A binder for this site has to satisfy several kinds of chemistry at once. The exposed face offers aromatic rings from tyrosine and tryptophan, the amides of asparagine and glutamine, a few charged groups, and loops rich in histidine and proline. Greasy side chains can cover the rings, but any polar or charged group they bury without a partner can cost binding. The target is a tetratricopeptide repeat protein from Actinomycetes, possibly one domain of a longer chain; such repeats are stacked helical pairs that often serve as docking surfaces for other proteins. Everything below, structures and outcomes alike, was computed by a structure prediction model, and no experiment has tested it.

Target sequence: TRSYLAYWRGQAGDAAGAAAAFEQLLTDRVRVQGEDHPDTLNTRSQLAYWRGQAGDAAGAAAAYEQLLTDQVRVQGEDHPDTLNTRSQLAYWRGQAGDAAGAAAAYEQLLPDQVRVQGEDHPHTLTTRRQLAYWREKARETPRA

Starting binder, a 92-residue minibinder: DEDDEDDEDDEDDEEFIMIIALAIYLVIKLAKDKELSSKVDFSDMSDKEVIVILFDYLSQNIFLNSKQWERLYNNPDLIKGLIEIARELQRQ

Folding the sequences together gives this model.
Amino acid sequence: TRSYLAYWRGQAGDAAGAAAAFEQLLTDRVRVQGEDHPDTLNTRSQLAYWRGQAGDAAGAAAAYEQLLTDQVRVQGEDHPDTLNTRSQLAYWRGQAGDAAGAAAAYEQLLPDQVRVQGEDHPHTLTTRRQLAYWREKARETPRA
Amino acid sequence: DEDDEDDEDDEDDEEFIMIIALAIYLVIKLAKDKELSSKVDFSDMSDKEVIVILFDYLSQNIFLNSKQWERLYNNPDLIKGLIEIARELQRQ
């Protein structure tokens, strides 16, 4: 379907084309299924991801920040998709040049991942590694 | 409708096979990365440490939803295979 085609277009290296396709799909899903439907929320996540992959890290971070607010309201703070969005937000903040903001976001996420998913879950372990990385980057490029 | 969801289960399996192929491809690229090889030696790391590096790389290079991530993580034979690929190919 359209989502499958857009996804694999992005994986084949056309991130900008994937983002454009997901943007069009999002408009239709909001109209047909509403803003809070899981398919609509997933489409927003895909759009943000492919915008970031196309080079717009700041735009991706902003989109994930807005999505996070809605996912907390609709799905709850502990839902796996909500935790994944927090991880994506942290990543794209760092890619946009805000290493301290990325580190802070991973630092806040880590205890929630430990509580919900456990210390040995790959996403928890990945967050520990990402936190260490962004802390070091923040020390190397102080902005204040 | 329920029929659409049953059809989606079959497509999920086919899509997951393609995701596995992509994951293998990405792990091969990572294992052959010369800059990483100068800083990291997968043969000197525990499986857990290798898993963190592999999944961190995958999360940056492939979009998966939480169901797909869980399915990938909960496949121990696949994970063991990815680790062995990473170790073996880095030595080459």

In the starting model, the binder's helix 1 placed Glu15, Met18 and Leu22 near the target's Tyr4, Trp8 and Gln11. Helix 3 ran past the target's Asp120, Pro122, Leu125, Thr126 and Arg129. The loop after it carried Ile62 and Phe63 to the target's Tyr7 and Tyr49, and helix 4 set Ser66, Trp69 and Tyr73 against Pro80, Asp81 and the loop around His121. This was the first working design.

The first round put tyrosine in place of Lys48. This helix 3 lysine formed a salt bridge with the target's Asp120 and lay against Leu125. By the model's reckoning, the tyrosine variant was a far weaker binder than the working design, which stayed unchanged. The model could not settle on a placement for the variant, so there were no new contacts to read. A likely reason is that tyrosine has no positive charge to offer Asp120.

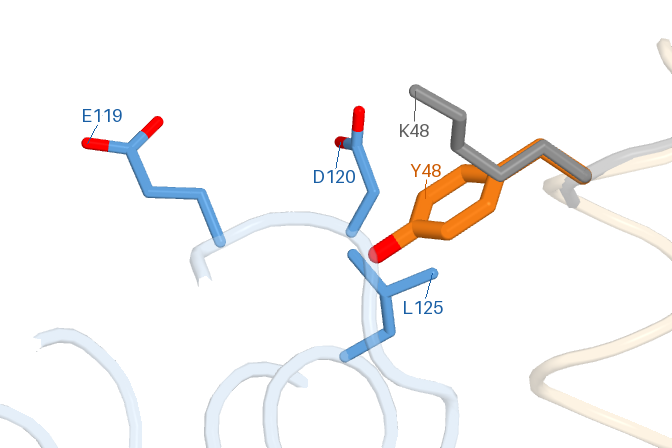
Tyrosine in place of Lys48, laid onto the earlier design's pose, with the old side chain in gray, the new one in orange and the target's Glu119, Asp120 and Leu125 in blue. The close-ups each come from a single predicted structure, whose polar contacts are dashed; a bond that most other predictions lack is treated as absent in the text.

Round two returned to the same lysine, with the same two partners, and tried isoleucine in place of Lys48. Binding outlook for this edit: likely negative, and strongly so. Lysine was kept. Again no trustworthy pose emerged. Isoleucine could in principle suit Leu125, but it too is uncharged, which fits the idea that Asp120 needs an answering charge.

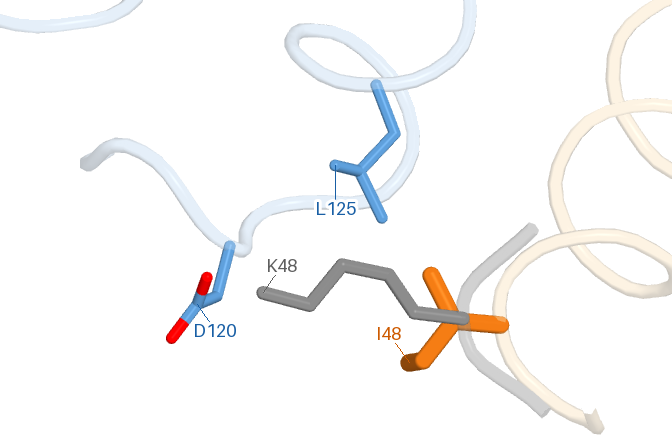
Isoleucine in place of Lys48, with the target's Asp120 and Leu125.

Round three moved one helical turn along, to alanine in place of Val52. The valine rested on the target's Leu125 and Arg129. The binder bearing alanine was predicted to engage the target far more tightly than the working design did, so it became the new working design. Alanine still touched both residues, while the binder's Ile19 now met Trp8 and Lys48 packed against Asp120. Perhaps the smaller side chain relieved crowding and let its neighbors settle closer.

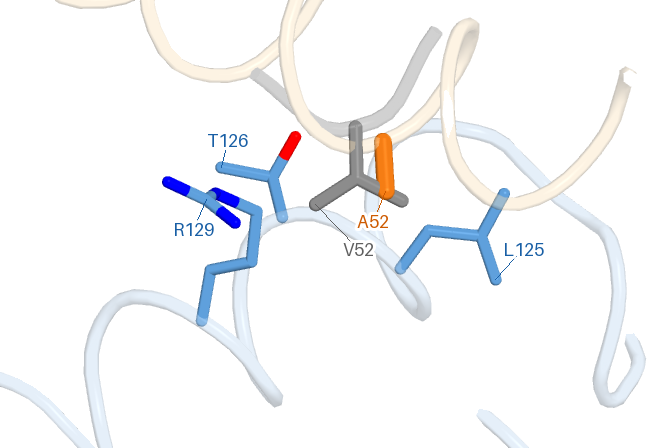
Alanine in place of Val52, with the target's Leu125, Thr126 and Arg129.

Round four tried proline in place of Asn61, at the end of helix 3, where the asparagine made only slight contact with the target's Gln11 and Tyr49. The proline variant was predicted to show much weaker binding than the working design, and it was set aside. The model gave no reliable pose. Since the asparagine touched so little, the harm probably came through the binder's own shape: proline's ring stiffens the backbone and removes its hydrogen-bonding NH.

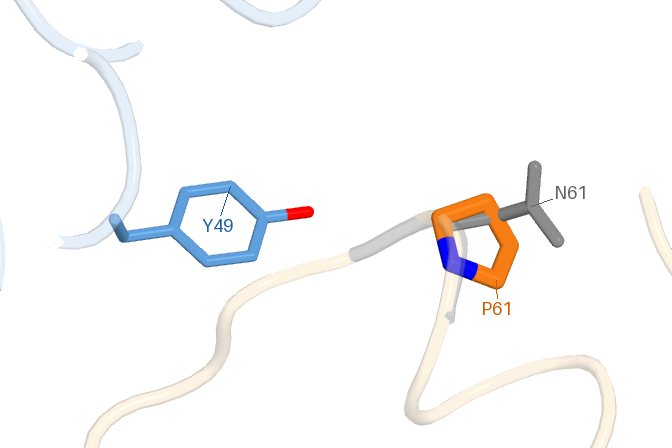
Proline in place of Asn61, laid onto the earlier design's pose, with the target's Tyr49.

Round five put phenylalanine in place of Trp69, a helix 4 residue packed against the target's His123. With phenylalanine in place, binding to the target was predicted to be weaker than for the working design, so tryptophan remained. The new ring reached His121 and Pro122 as well as His123. On helix 1, Met18, Leu22 and Tyr25 picked up contacts with Tyr4, Tyr7 and Trp8, while Glu15 lost Tyr4 and Ile19 lost Trp8; on helix 3, Ile53 lost Arg129. This exchange does not explain the result by itself, though the loss of tryptophan's larger aromatic surface may have mattered.

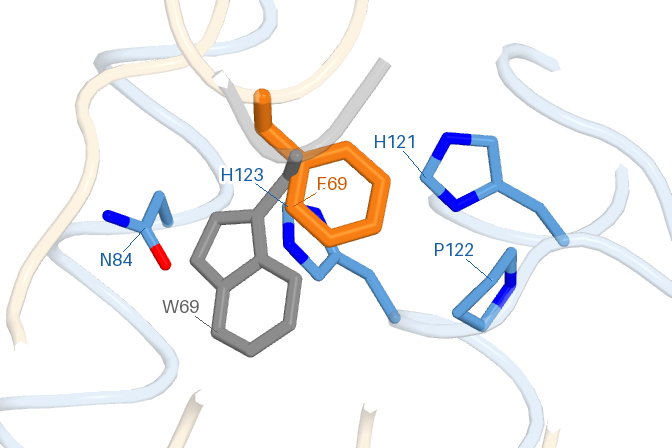
Phenylalanine in place of Trp69, with the target's Asn84, His121, Pro122 and His123.

Round six tried glycine in place of Ile62, a loop residue that grazed the target's Tyr7, Gln11 and Tyr49. Should this edit be made, the model implied, recognition of the target would deteriorate badly. Isoleucine stayed. No dependable pose was found for the glycine variant. Glycine has no side chain to cover the tyrosines and also makes a loop more flexible; either could be behind the predicted drop.

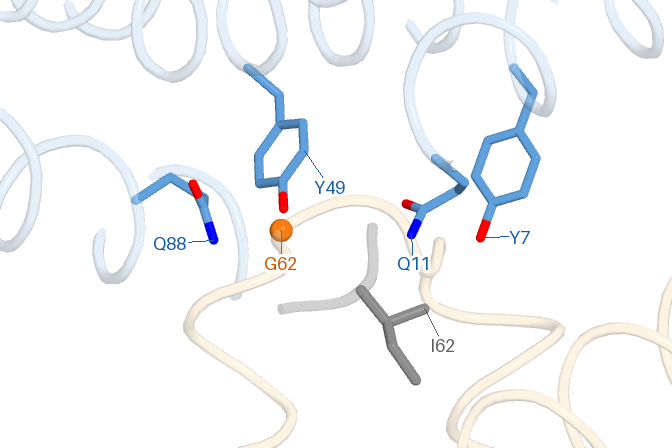
Glycine in place of Ile62, laid onto the earlier design's pose, with the target's Tyr7, Gln11, Tyr49 and Gln88.

Round seven put histidine in place of Phe55, whose ring sat on the target's Pro122 from helix 3. By the model's reckoning, the histidine variant was a far weaker binder than the working design, which went forward untouched. Once more the pose was too uncertain to interpret. Histidine is aromatic but smaller and more polar, probably a poor trade against a greasy proline.

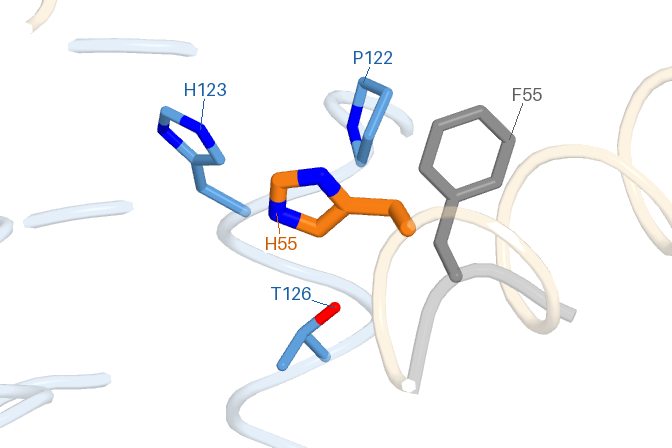
Histidine in place of Phe55, with the target's Pro122, His123 and Thr126.

Round eight tried methionine in place of Gln60, near the end of helix 3, where the glutamine lay along the target's Tyr91. Binding outlook for this edit: likely negative. The glutamine was retained. Yet Met60 kept the contact with Tyr91, its backbone hydrogen-bonded to Gln53, and the binder's Met18 gained Tyr4. The contacts therefore do not account for the predicted loss; giving up a polar amide in polar surroundings is one possibility.

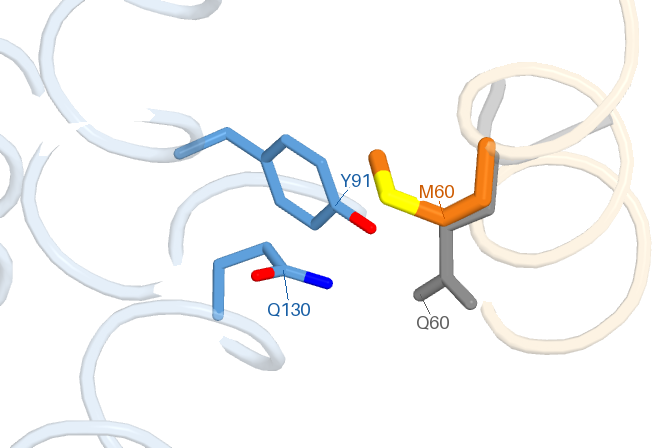
Methionine in place of Gln60, with the target's Tyr91 and Gln130.

Round nine put asparagine in place of Phe63. This loop phenylalanine nestled among the target's Tyr7, Ser45, Gln46 and Tyr49, and its backbone hydrogen-bonded to Tyr7. The binder bearing asparagine was predicted to engage the target less tightly than the working design did, and it was dropped. Its side chain hydrogen-bonded to Ser45 and Tyr64, and its backbone to Gln46, but it now packed only on Gln46 and Tyr49. Elsewhere, contacts shifted both ways. The new polar bonds apparently did not repay the loss of an aromatic ring among tyrosines.

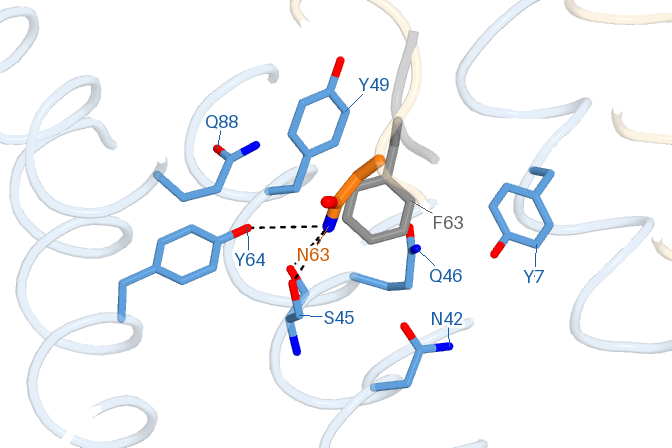
Asparagine in place of Phe63, with the target's Tyr7, Asn42, Ser45, Gln46, Tyr49, Tyr64 and Gln88.

Round ten tried phenylalanine in place of Leu22, a helix 1 residue resting on the target's Trp8 and Gln11. The phenylalanine variant was predicted to show binding on par with the working design, and leucine was kept. Phe22 met the same two residues; Lys48 gained Leu125 while Ile19 lost Trp8. Both side chains are hydrophobic and can cover Trp8, which may be all this spot requires.

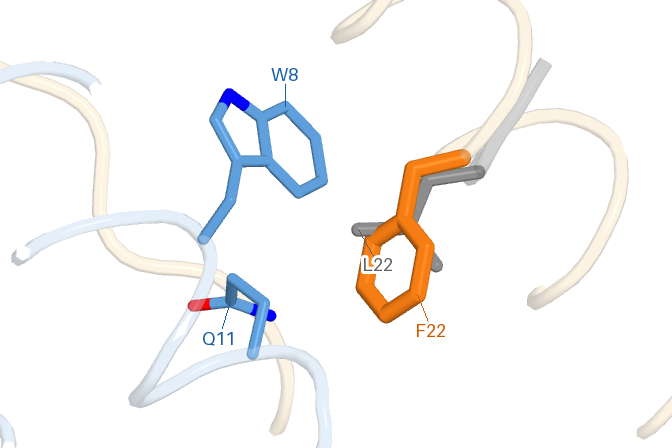
Phenylalanine in place of Leu22, with the target's Trp8 and Gln11.

Round eleven put glutamate in place of Asp56. On helix 3, the aspartate paired with the target's Arg129 in a salt bridge, hydrogen-bonded to Gln130 and lay against Thr126. With glutamate in place, binding to the target was predicted to be stronger than for the working design, and the edit was carried forward. The salt bridge and the bond to Gln130 persisted, Glu56 also packed on Arg129, and its backbone hydrogen-bonded to Thr126; Ile19 lost Trp8. Glutamate keeps the negative charge on a longer side chain, which probably helped it lie along the arginine.

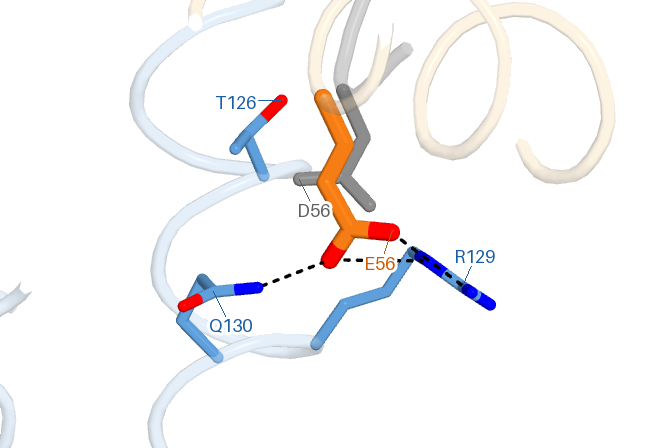
Glutamate in place of Asp56, with the target's Thr126, Arg129 and Gln130.

Round twelve tried tyrosine in place of Asn65, a loop residue just short of helix 4 that only brushed the target's Asn42. Should this edit be made, recognition of the target would be expected to deteriorate. Asparagine stayed. The tyrosine side chain hydrogen-bonded to the backbone of Asn42 and packed on Asn42 and Gln46, so it gained contacts and still lost ground. The contacts offer no explanation; the bulk of the ring may have carried a cost they do not show.

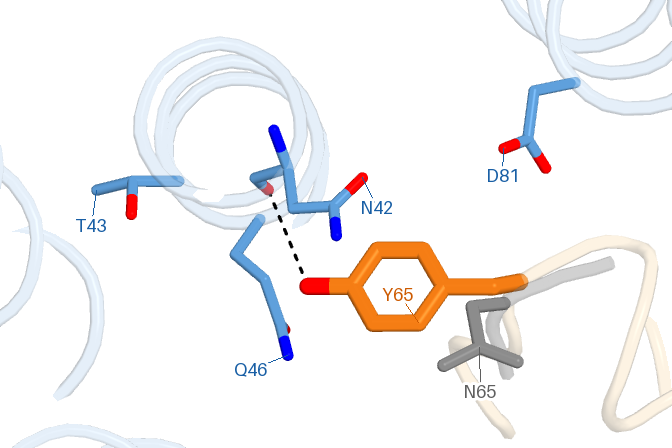
Tyrosine in place of Asn65, with the target's Asn42, Thr43, Gln46 and Asp81.

Round thirteen put phenylalanine in place of Met18, which covered the target's Trp8 from helix 1. By the model's reckoning, the phenylalanine variant was as good a binder as the working design, which kept its methionine. Phe18 packed on Trp8 just as methionine had. Both are sizeable and hydrophobic, so the tryptophan seems to accept either.

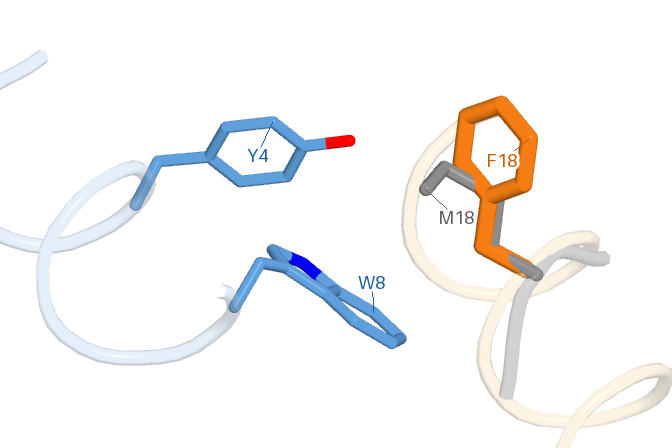
Phenylalanine in place of Met18, with the target's Tyr4 and Trp8.

Round fourteen went back to Phe55, still seated on the target's Pro122, and tried leucine in its place. Binding outlook for this edit: likely negative. Phenylalanine held its position. Leu55 still reached Pro122, but Ala52 no longer packed on Arg129, and the backbone bond from Glu56 to Thr126 vanished. Leucine is greasy but lacks a flat ring, so the aromatic surface itself may matter here.

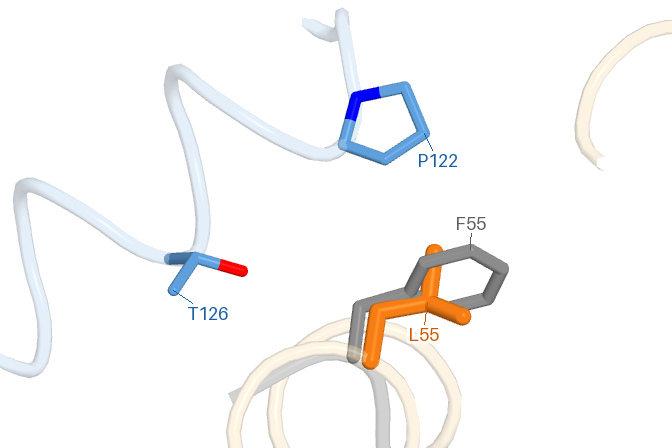
Leucine in place of Phe55, with the target's Pro122 and Thr126.

Round fifteen put leucine in place of Ile62, the loop residue whose backbone hydrogen-bonded to the target's Tyr49. The binder bearing leucine was predicted to engage the target as tightly as the working design did, and isoleucine was left in place. The backbone bond to Tyr49 remained. The two side chains are equal in size and similarly greasy, which plausibly explains the tie.

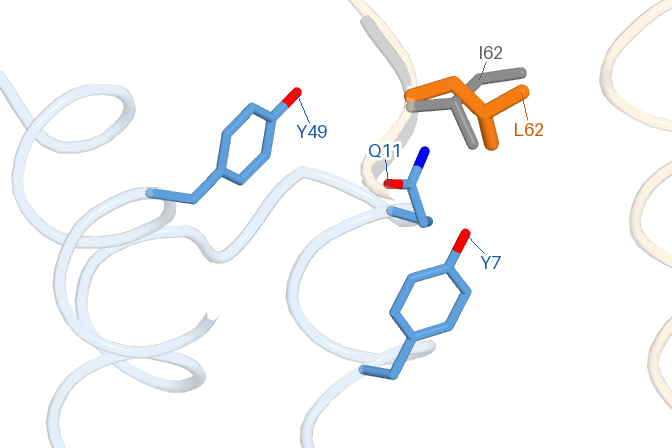
Leucine in place of Ile62, with the target's Tyr7, Gln11 and Tyr49.

Round sixteen repeated phenylalanine in place of Trp69, this time with glutamate at position 56. The tryptophan still lay on the target's His123. The phenylalanine variant was predicted to show much weaker binding than the working design, so tryptophan stayed. Phe69 again touched His121, Pro122 and His123, but the whole pose shifted: Glu15 lost Tyr4, Ala52 lost Arg129, and Glu56 lost its backbone bond to Thr126. The smaller ring may not hold helix 4 in the same place.

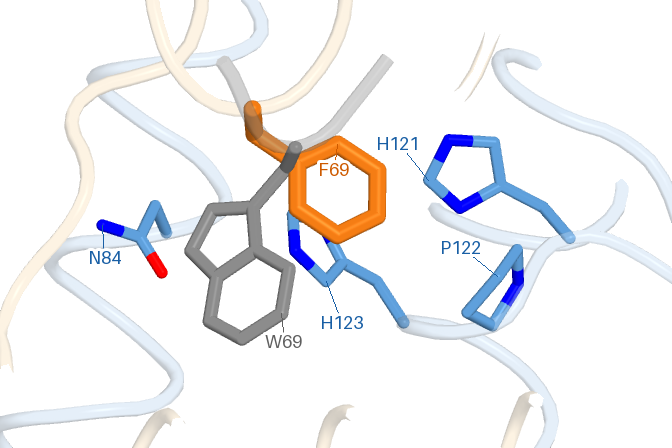
Phenylalanine in place of Trp69, with the target's Asn84, His121, Pro122 and His123.

The best design overall was therefore the one from round eleven, which differs from the start by alanine at position 52 and glutamate at position 56. It was predicted to bind far more strongly than the starting design.

Final binder: DEDDEDDEDDEDDEEFIMIIALAIYLVIKLAKDKELSSKVDFSDMSDKEVIAILFEYLSQNIFLNSKQWERLYNNPDLIKGLIEIARELQRQ

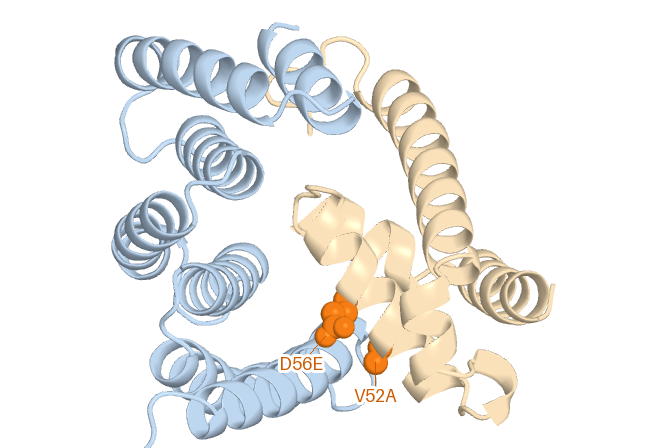
The whole final complex, with the target in pale blue, the binder in pale orange, and the side chains that differ from the start, at positions 52 and 56, as orange spheres.

What the predictions favor for this target is a helix 3 that matches charge with charge and keeps its bulk in the right places. Position 48 wants a positive side chain for the target's Asp120; both uncharged replacements were predicted to do far worse, though they were tried only beside the original valine at 52. Position 52 favors a small residue against Leu125 and Arg129, and position 56 a negative one, glutamate over aspartate, for Arg129. Position 55 calls for phenylalanine on Pro122, since neither a polar ring nor a ringless greasy chain matched it. Glutamine suits position 60 better than methionine, for reasons the contacts leave open.

In the loop, position 62 favors a branched greasy side chain, isoleucine or leucine, and position 63 an aromatic one among the target's tyrosines. On helix 4, tryptophan at 69 outdid phenylalanine in both backgrounds. Helix 1 is more forgiving: positions 18 and 22 each accepted a different hydrophobic residue over Trp8. The things to avoid are proline at 61, glycine at 62, tyrosine at 65, and the assumption that more contacts mean stronger binding, because several variants gained contacts and were still predicted to bind less well.